# Swaps in a minibinder against a MIF4G domain-containing protein

The target is a MIF4G domain-containing protein from Amniota.

Target sequence: MGEPSREEYKIQSFDAETQQLLKTALKAPSLECTAACFETEDGEYFVCQRSYTNCPHLMPSRCDTQDRNPGAVDLDKVANVIVDHSLQDCVFSKEAGRMCYAIIQAESKQAGQSVFRRGLLNRLQQEYQAREQLRARSLQGWVCYVTFICNIFDYLRVNNMPMMALVNPVYDCLFRLAQPDSLSKEEEVDCLVLQLHRVGEQLEKMNAQRMDELFVLIRDGFLLPTGLSSLAQLLLLEIIEFRAAGWKMTPAAHKYYYSEVSD

Starting binder sequence: MKPFIELYRELKRGEISPMEFRRALMERMFRLFLGLPPSEAEEFARRLQEAGEVSREVFREAFRGFPEEFADRLYEIYEKFR

Predicted structure:
């Protein structure tokens, strides 16, 4: 048997809020086959997990009933499920940071484990390294990914500080959005501006030099004579102004950019 | 200070004129690039429009501490909303 504490988390051992978050993540429409990671659907997944790492003598991919554990949850699989869903649904990616933070906190309290956190960060790095391919095949998926990684950066804390490992990947994504070809796409300008409203101040505190460099690109893009809609130009001007004001937003602007959900 | 997107929506709905929108735009350019306090930027933008047509040469003079190309780009953005 491999490391049971990494692969055999019981969903019932989490508090009710976390249990609901895990069930929501596993029931995402793009993840019906990964909703099969539940105890009733997932017996075969646990066998496949075991066969991948700790039993070099065994046939790969053999499913084994002795590895099934009613109520067990594969947190590495949950991390992949959340990332997959976030790439397809920007509404979900907006919520995913809270879910990820809650799961990381619950995992840490239960046994000091980091299976979910490592799986999440590994998957984020894989998608980051392939970001040009993602953008080429799905502009929506690319925008969702940037939204997701910025949401993760905003919510995930280590000793009440943002994760240092995310600073450069987030900057690299924003730099990519600030290239001329992305600045000609309203979806990418909207994403750039929104994420800077959310995480710009914290990013600047962590690396002011890179923020200066990013805003050179934004200013140059604002001044480009072609390809940019009137609205996109105004959004770029507004984010330049917002940063110059020290990332301070009026109550009216805050309400506009961070519209509250009814109730 | 109203977000630009809200002013733009008012322009598209006809609630403010192109002249009024361009004055607000010029005011924000003065605040951002010249560092003028809000009241001074508002007054300067108003006076420039009241004095007549706000031309490329007016922008070059207002932003004379910058390269001419910079002032020309700001003017082109201003004129986009005429």
């Amino acid at each position: 048997m491999g490391e049971p504490s990494r692969e055999e988390y019981k969903i019932q051992s989490f508090d009710a809020e976390t249990q609901q978050l895990l069930k929501t993540a596993l029931k995402a429409p793009s993840l019906e086959c990964t909703a099969a990671c539940f105890e009733t659907e997932d017996g075969e997944y646990f066998v496949c997990q075991r066969s991948y790492t700790n039993c070099p003598h065994l046939m790969p991919s053999r499913c084994d009933t002795q590895d099934r554990n009613p109520g067990a949850v594969d947190l590495d699989k949950v991390a992949n499920v959340i990332v997959d869903h976030s790439l397809q649904d920007c509404v979900f990616s907006k919520e995913a940071g809270r879910m990820c933070y809650a799961i990381i906190q619950a995992e840490s309290k239960q046994a000091g484990q980091s299976v979910f956190r490592r799986g999440l960060l590994n998957r984020l790095q894989q998608e980051y390294q392939a970001r040009e391919q993602l953008r080429a095949r799905s502009l929506q998926g690319w925008v969702c990914y940037v939204t997701f990684i910025c949401n993760i950066f905003d919510y995930l804390r280590v000793n009440n500080m943002p994760m240092m490992a995310l600073v450069n990947p987030v900057y690299d994504c924003l730099f990519r959005l600030a290239q001329p070809d992305s600045l000609s796409k309203e979806e990418e300008v909207d994403c750039l501006v929104l994420q800077l409203h959310r995480v710009g101040e914290q990013l600047e505190k962590m690396n002011a030099q890179r923020m200066d460099e990013l805003f050179v690109l934004i200013r140059d893009g604002f001044l480009l004579p072609t390809g940019l809609s009137s609205l996109a130009q105004l959004l770029l001007l507004e984010i330049i102004e917002f940063r110059a004001a020290g990332w301070k937003m009026t109550p009216a602007a805050h309400k506009y950019y961070y519209s509250e959900v009814s109730d | 200070m109203k977000p630009f997107i809200e002013l733009y929506r008012e322009l598209k709905r006809g609630e403010i004129s192109p002249m009024e929108f361009r004055r607000a735009l010029m005011e924000r350019m003065f605040r951002l690039f010249l560092g003028l306090p809000p009241s001074e930027a508002e007054e300067f933008a108003r006076r420039l429009q009241e004095a007549g047509e706000v031309s490329r040469e007016v922008f070059r003079e207002a932003f004379r501490g910058f390269p001419e190309e910079f002032a020309d780009r700001l003017y082109e953005i201003y004129e986009k909303f005429r």

Every structure and binding effect described here is computed rather than measured.

## Variant 1: P3T

With P3T, binding is expected to stay about level with the starting design, which remains the baseline. P3 sits in the binder's N-terminal loop against target A253, and threonine keeps that contact, so the proline ring seems dispensable here.

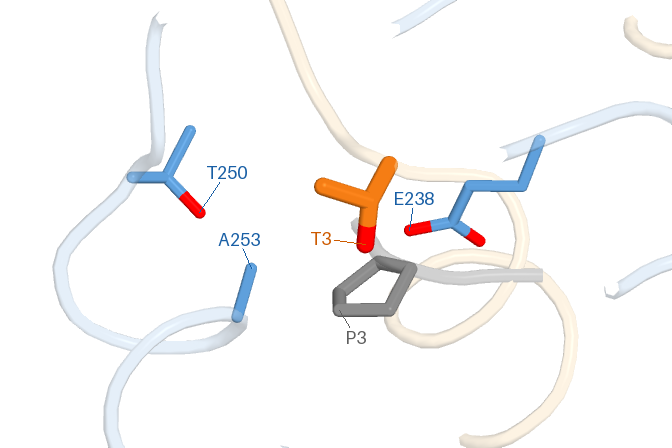
P3T near target E238, T250 and A253, with the old side chain gray, the new one orange and target residues blue. The close-ups each come from a single predicted structure, whose polar contacts are dashed; the text goes by what most predictions agree on, which may be fewer bonds.

## Variant 2: K80A

Bearing K80A, the binder is predicted to hold the target less strongly. K80, in binder helix 5, hydrogen-bonds to target Q233. The variant cannot be placed reliably, but alanine's methyl group cannot make that bond, which plausibly explains the loss. K80 stays.

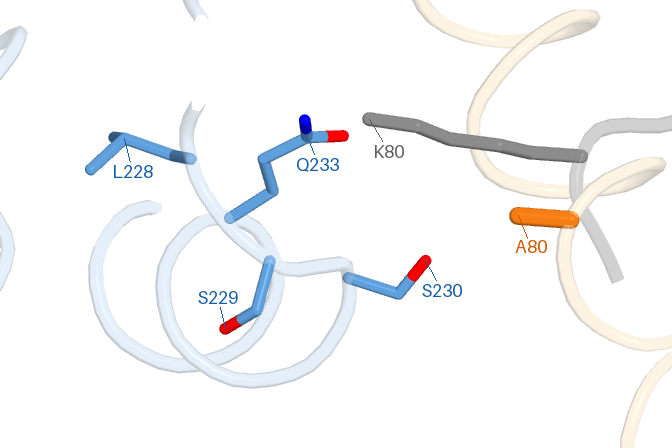
K80A beside target L228, S229, S230 and Q233.

## Variant 3: F81L

F81L likely makes this a far looser binder than the baseline. The ring of F81, in binder helix 5, rests on target S230 and L234. Leucine's contacts are uncertain. It is also hydrophobic, so the ring's size or flat face probably matters, and F81 is retained.

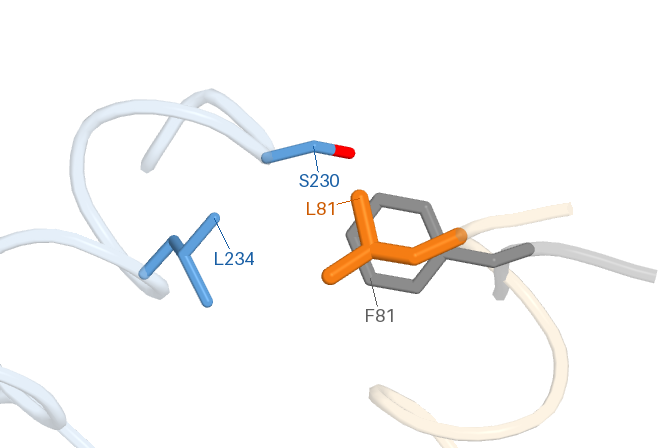
F81L next to target S230 and L234.

## Variant 4: R9E

The predicted interface with R9E is about as good as that of the baseline. R9, in binder helix 1, leans on target Y256, whereas glutamate finds no lasting partner. Neither that contact nor the positive charge appears to contribute much. The baseline is unchanged.

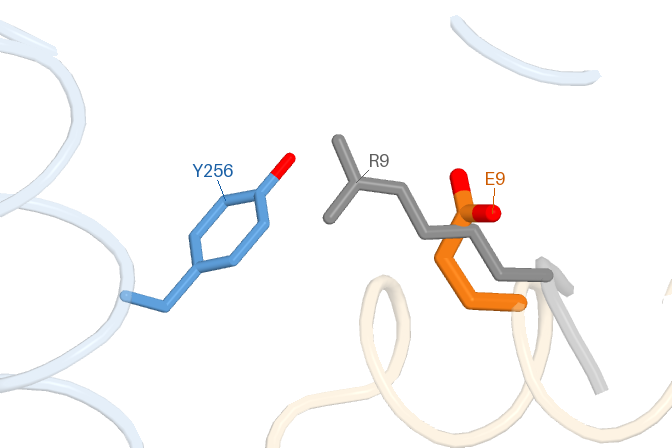
R9E with target Y256.

## Variant 5: I77Y

If I77Y is built into the binder, the target is expected to find it a looser partner. I77, in binder helix 5, lies against target F222. No dependable arrangement emerges for tyrosine, whose long, polar-tipped side chain may fit poorly where compact isoleucine sits. The swap is dropped.

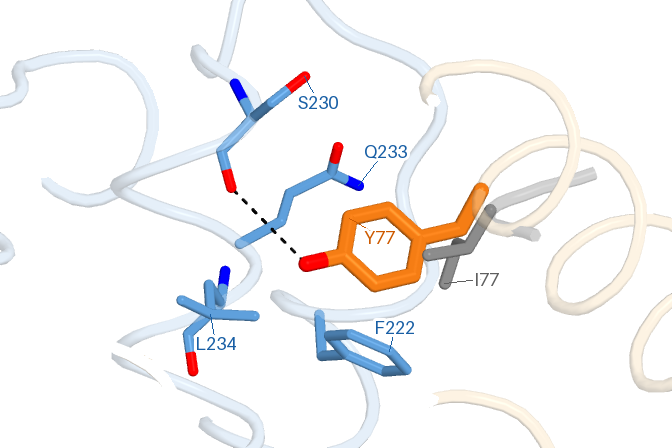
I77Y among target F222, S230, Q233 and L234.

## Variant 6: Y8F

For Y8F, predicted binding is diminished. Y8, in binder helix 1, meets target L231 and L234. Phenylalanine removes only the hydroxyl, suggesting that this group helps, although the baseline contacts do not show how and the variant's placement is uncertain. Y8 stays.

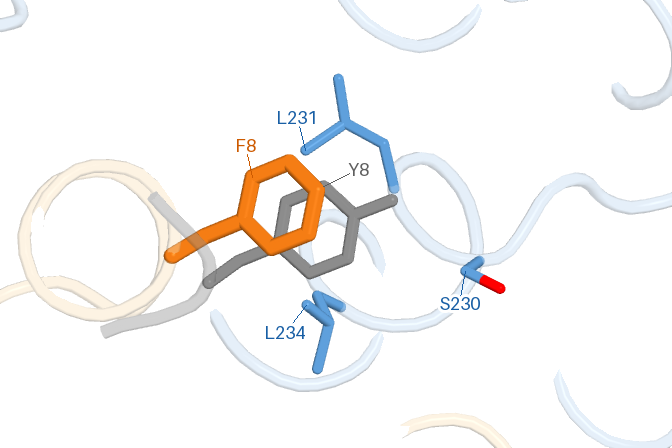
Y8F beside target S230, L231 and L234.

## Variant 7: L25H

With L25H, binding is expected to fall far below the baseline. L25, in binder helix 2, only grazes target L234 and L237, and the histidine variant has no trustworthy bound model. A polar ring may be costly beside these leucines, or may disturb the binder's own packing. Leucine is kept.

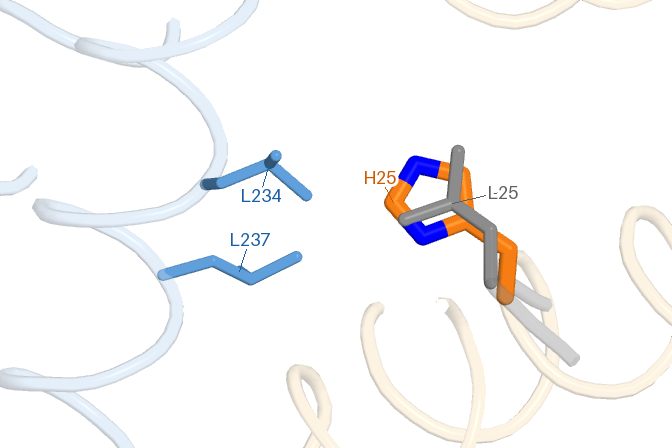
L25H near target L234 and L237.

## Variant 8: I5V

Bearing I5V, the binder is predicted to bind more strongly. I5, in binder helix 1, contacts target L231 and Y256. Valine keeps both and adds target L235, while binder R9 stops packing against target Y256. Being one carbon smaller may let valine settle more neatly into this hydrophobic patch. I5V becomes the baseline.

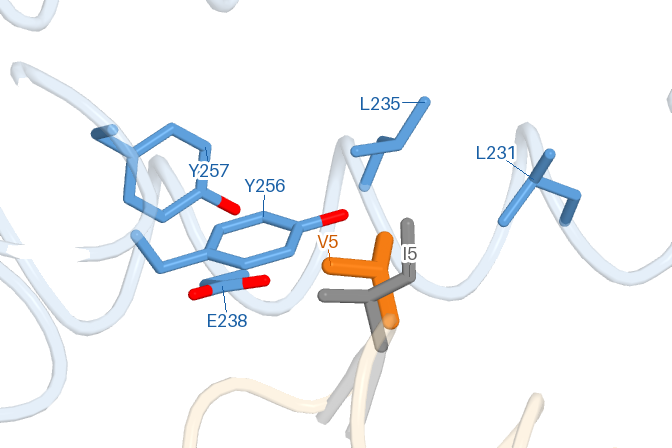
I5V among target L231, L235, E238, Y256 and Y257.

## Variant 9: L25V

L25V likely makes the binder looser than the new baseline. Valine packs against target L234, which leucine only brushes, and binder R28 gains a salt bridge to target E238. However, binder Y8 loses target L234 and binder I77 loses target Q233. These losses may outweigh the gains, and the swap is set aside.

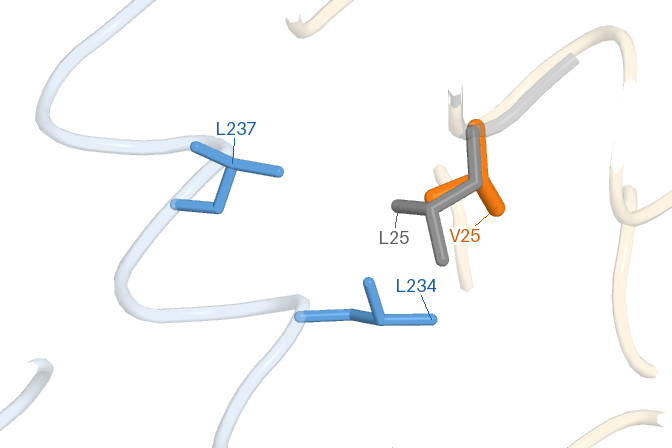
L25V near target L234 and L237.

## Variant 10: Y8A

The predicted interface with Y8A is far worse than that of the baseline. Alanine removes the ring that covers target L231 and L234, and the bound arrangement becomes uncertain. Alongside the milder loss with Y8F, this suggests that both ring and hydroxyl contribute. Tyrosine is retained.

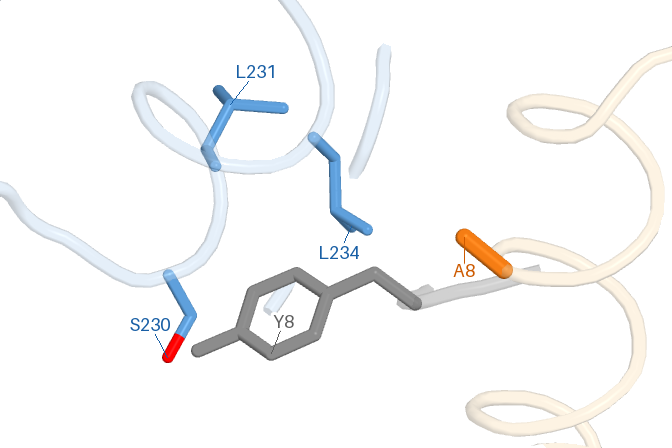
Y8A beside target S230, L231 and L234.

## Variant 11: F33Y

If F33Y is introduced, the target is expected to find the binder a much looser partner. F33, in binder helix 2, sits against target F222 and L237. Tyrosine cannot be positioned with confidence, but its hydroxyl may crowd this nonpolar site or be buried without a partner. F33 stays.

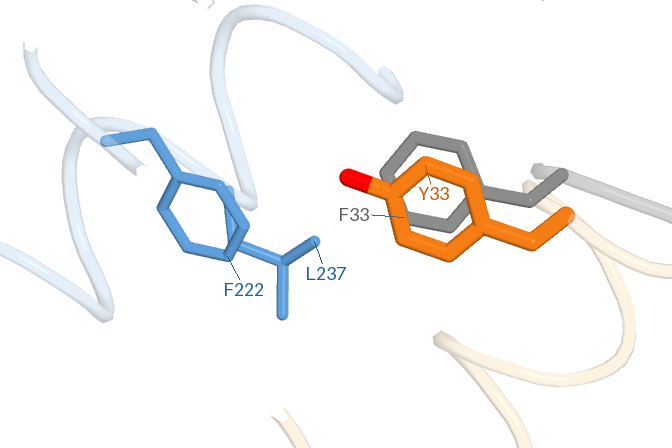
F33Y with target F222 and L237.

## Variant 12: M29L

For M29L, predicted binding is enhanced. M29, in binder helix 2, has no consistent target contact, whereas leucine engages target L237 as binder F33 gives up that contact. The branched, less flexible side chain may cover L237 more effectively. M29L joins I5V in the baseline.

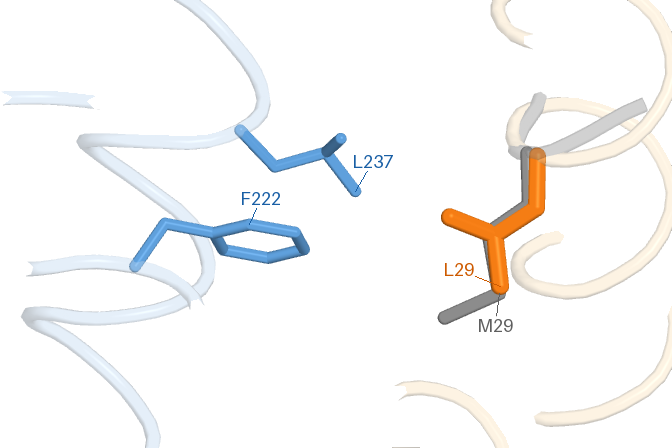
M29L with target F222 and L237.

## Variant 13: F21Y

With F21Y, binding is expected to drop sharply from the baseline. F21, in binder helix 2, contacts target L234, while tyrosine's contacts are unresolved. As at position 33, a hydroxyl may be hard to accommodate in hydrophobic surroundings. The swap is not kept.

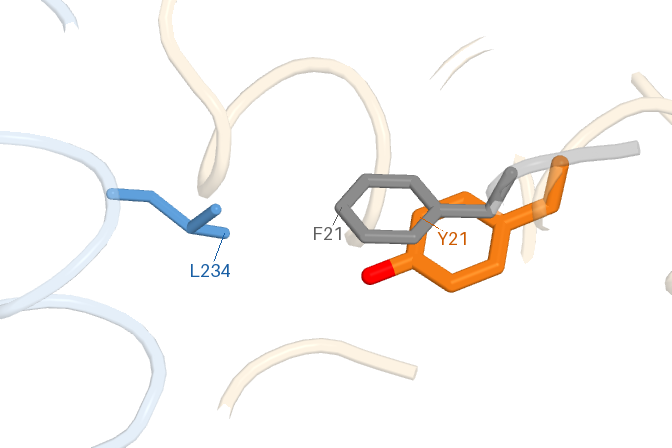
F21Y near target L234, with the variant laid onto the earlier design's pose.

## Variant 14: K80A

Bearing K80A, the current baseline is predicted to bind far less strongly. Here K80 hydrogen-bonds to both target Q233 and the backbone of target L228, while alanine merely skims target S230. The binder shifts: its F4 and F33 gain packing against target E238 and L237, respectively, but its V5 loses target L231 and its Y8 loses target L234. Lysine probably anchors this end of the interface, and it stays.

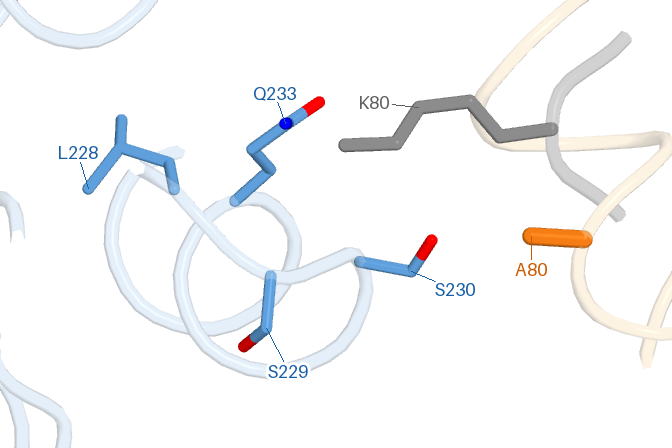
K80A beside target L228, S229, S230 and Q233.

## Variant 15: F4K

F4K likely makes this a looser binder than the baseline. F4, in binder helix 1, covers target L234 and L237 and has a backbone hydrogen bond to target E238. Lysine preserves these contacts, packs against E238 and forms salt bridges with target E238 and E241, but binder Y8 loses target L231. The new charge pairs may not repay the loss of an aromatic surface against the leucines. F4 is retained.

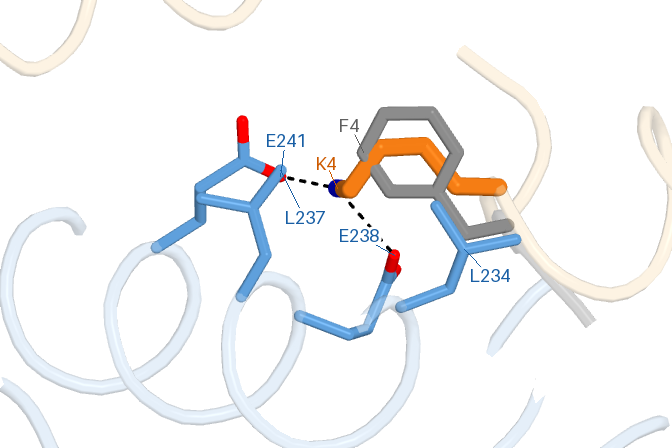
F4K among target L234, L237, E238 and E241.

## Variant 16: P3T

The predicted interface with P3T is better than that of the current baseline. Threonine trades proline's contact with target A253 for a light touch on target E238, and binder F4 gains packing against E238. Binder V5 loses target L231 and L235, and binder R9 loses a hydrogen bond to target Y256.

These contacts do not clearly explain the gain, though a more flexible loop may help F4 settle. The same swap is about neutral in the starting design, so its benefit appears to depend on I5V, M29L or both. P3T is carried forward.

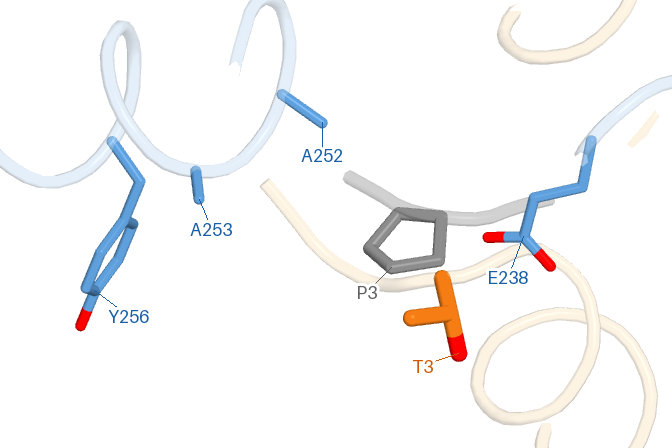
P3T near target E238, A252, A253 and Y256.

## Variant 17: M1L

If M1L is added, the target is expected to find the binder a far looser partner. At the binder's N-terminus, methionine grazes target A252 and leucine instead grazes target T250. Binder F33 also loses target F222, which may contribute, but the faint local contacts do not explain so large a drop. M1 stays.

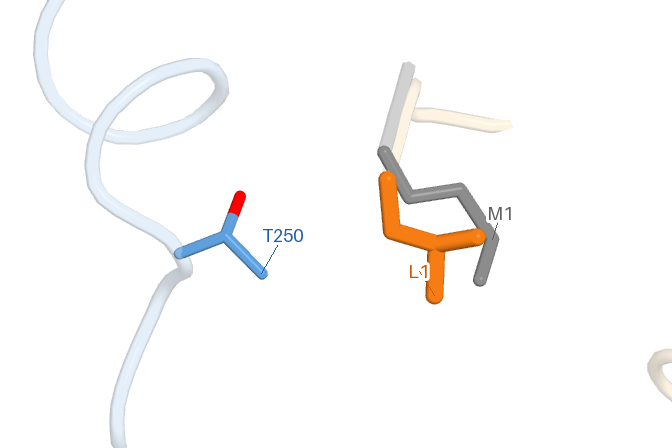
M1L near target T250, with the old binder laid onto the new pose.

## The design with P3T, I5V and M29L

The best design overall carries P3T, I5V and M29L. It is predicted to bind far better than the start, and its interface is modelled with confidence.

Final binder sequence: MKTFVELYRELKRGEISPMEFRRALMERLFRLFLGLPPSEAEEFARRLQEAGEVSREVFREAFRGFPEEFADRLYEIYEKFR

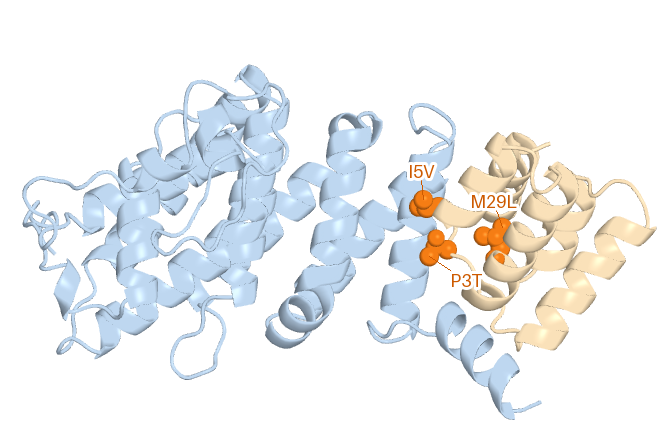
The whole final complex, with the target pale blue, the binder pale orange and the side chains changed by P3T, I5V and M29L as orange spheres.

## What this target wants from a binder

The predictions favor close hydrophobic cover of the target's helical surface. Binder F4, Y8, F21 and F81 gather around target L234, with F4 and L29 covering target L237 and L32 reaching target I240. Binder F33, L74 and I77 meet target F222, while F70 and R73 rest on target L223.

On the binder, the favored side chains are phenylalanine at 4, 21, 33 and 81, tyrosine at 8, leucine at 25 and 29, isoleucine at 77 and the smaller valine at 5. Threonine at 3 helps once V5 and L29 are present. Polar contacts complete the site: binder K80 supplies a long hydrogen-bond donor for target Q233 and the L228 backbone, and binder R28, never swapped here, pairs with target E238 and E241.

The predictions argue against adding hydroxyls at binder positions 21 and 33, trimming 8, 80 or 81, or placing tyrosine at 77. They also disfavor trading the F4 ring for lysine, even with new salt bridges. Light contact does not make a position free to change, since every swap tried at binder M1 and L25 lowers predicted binding.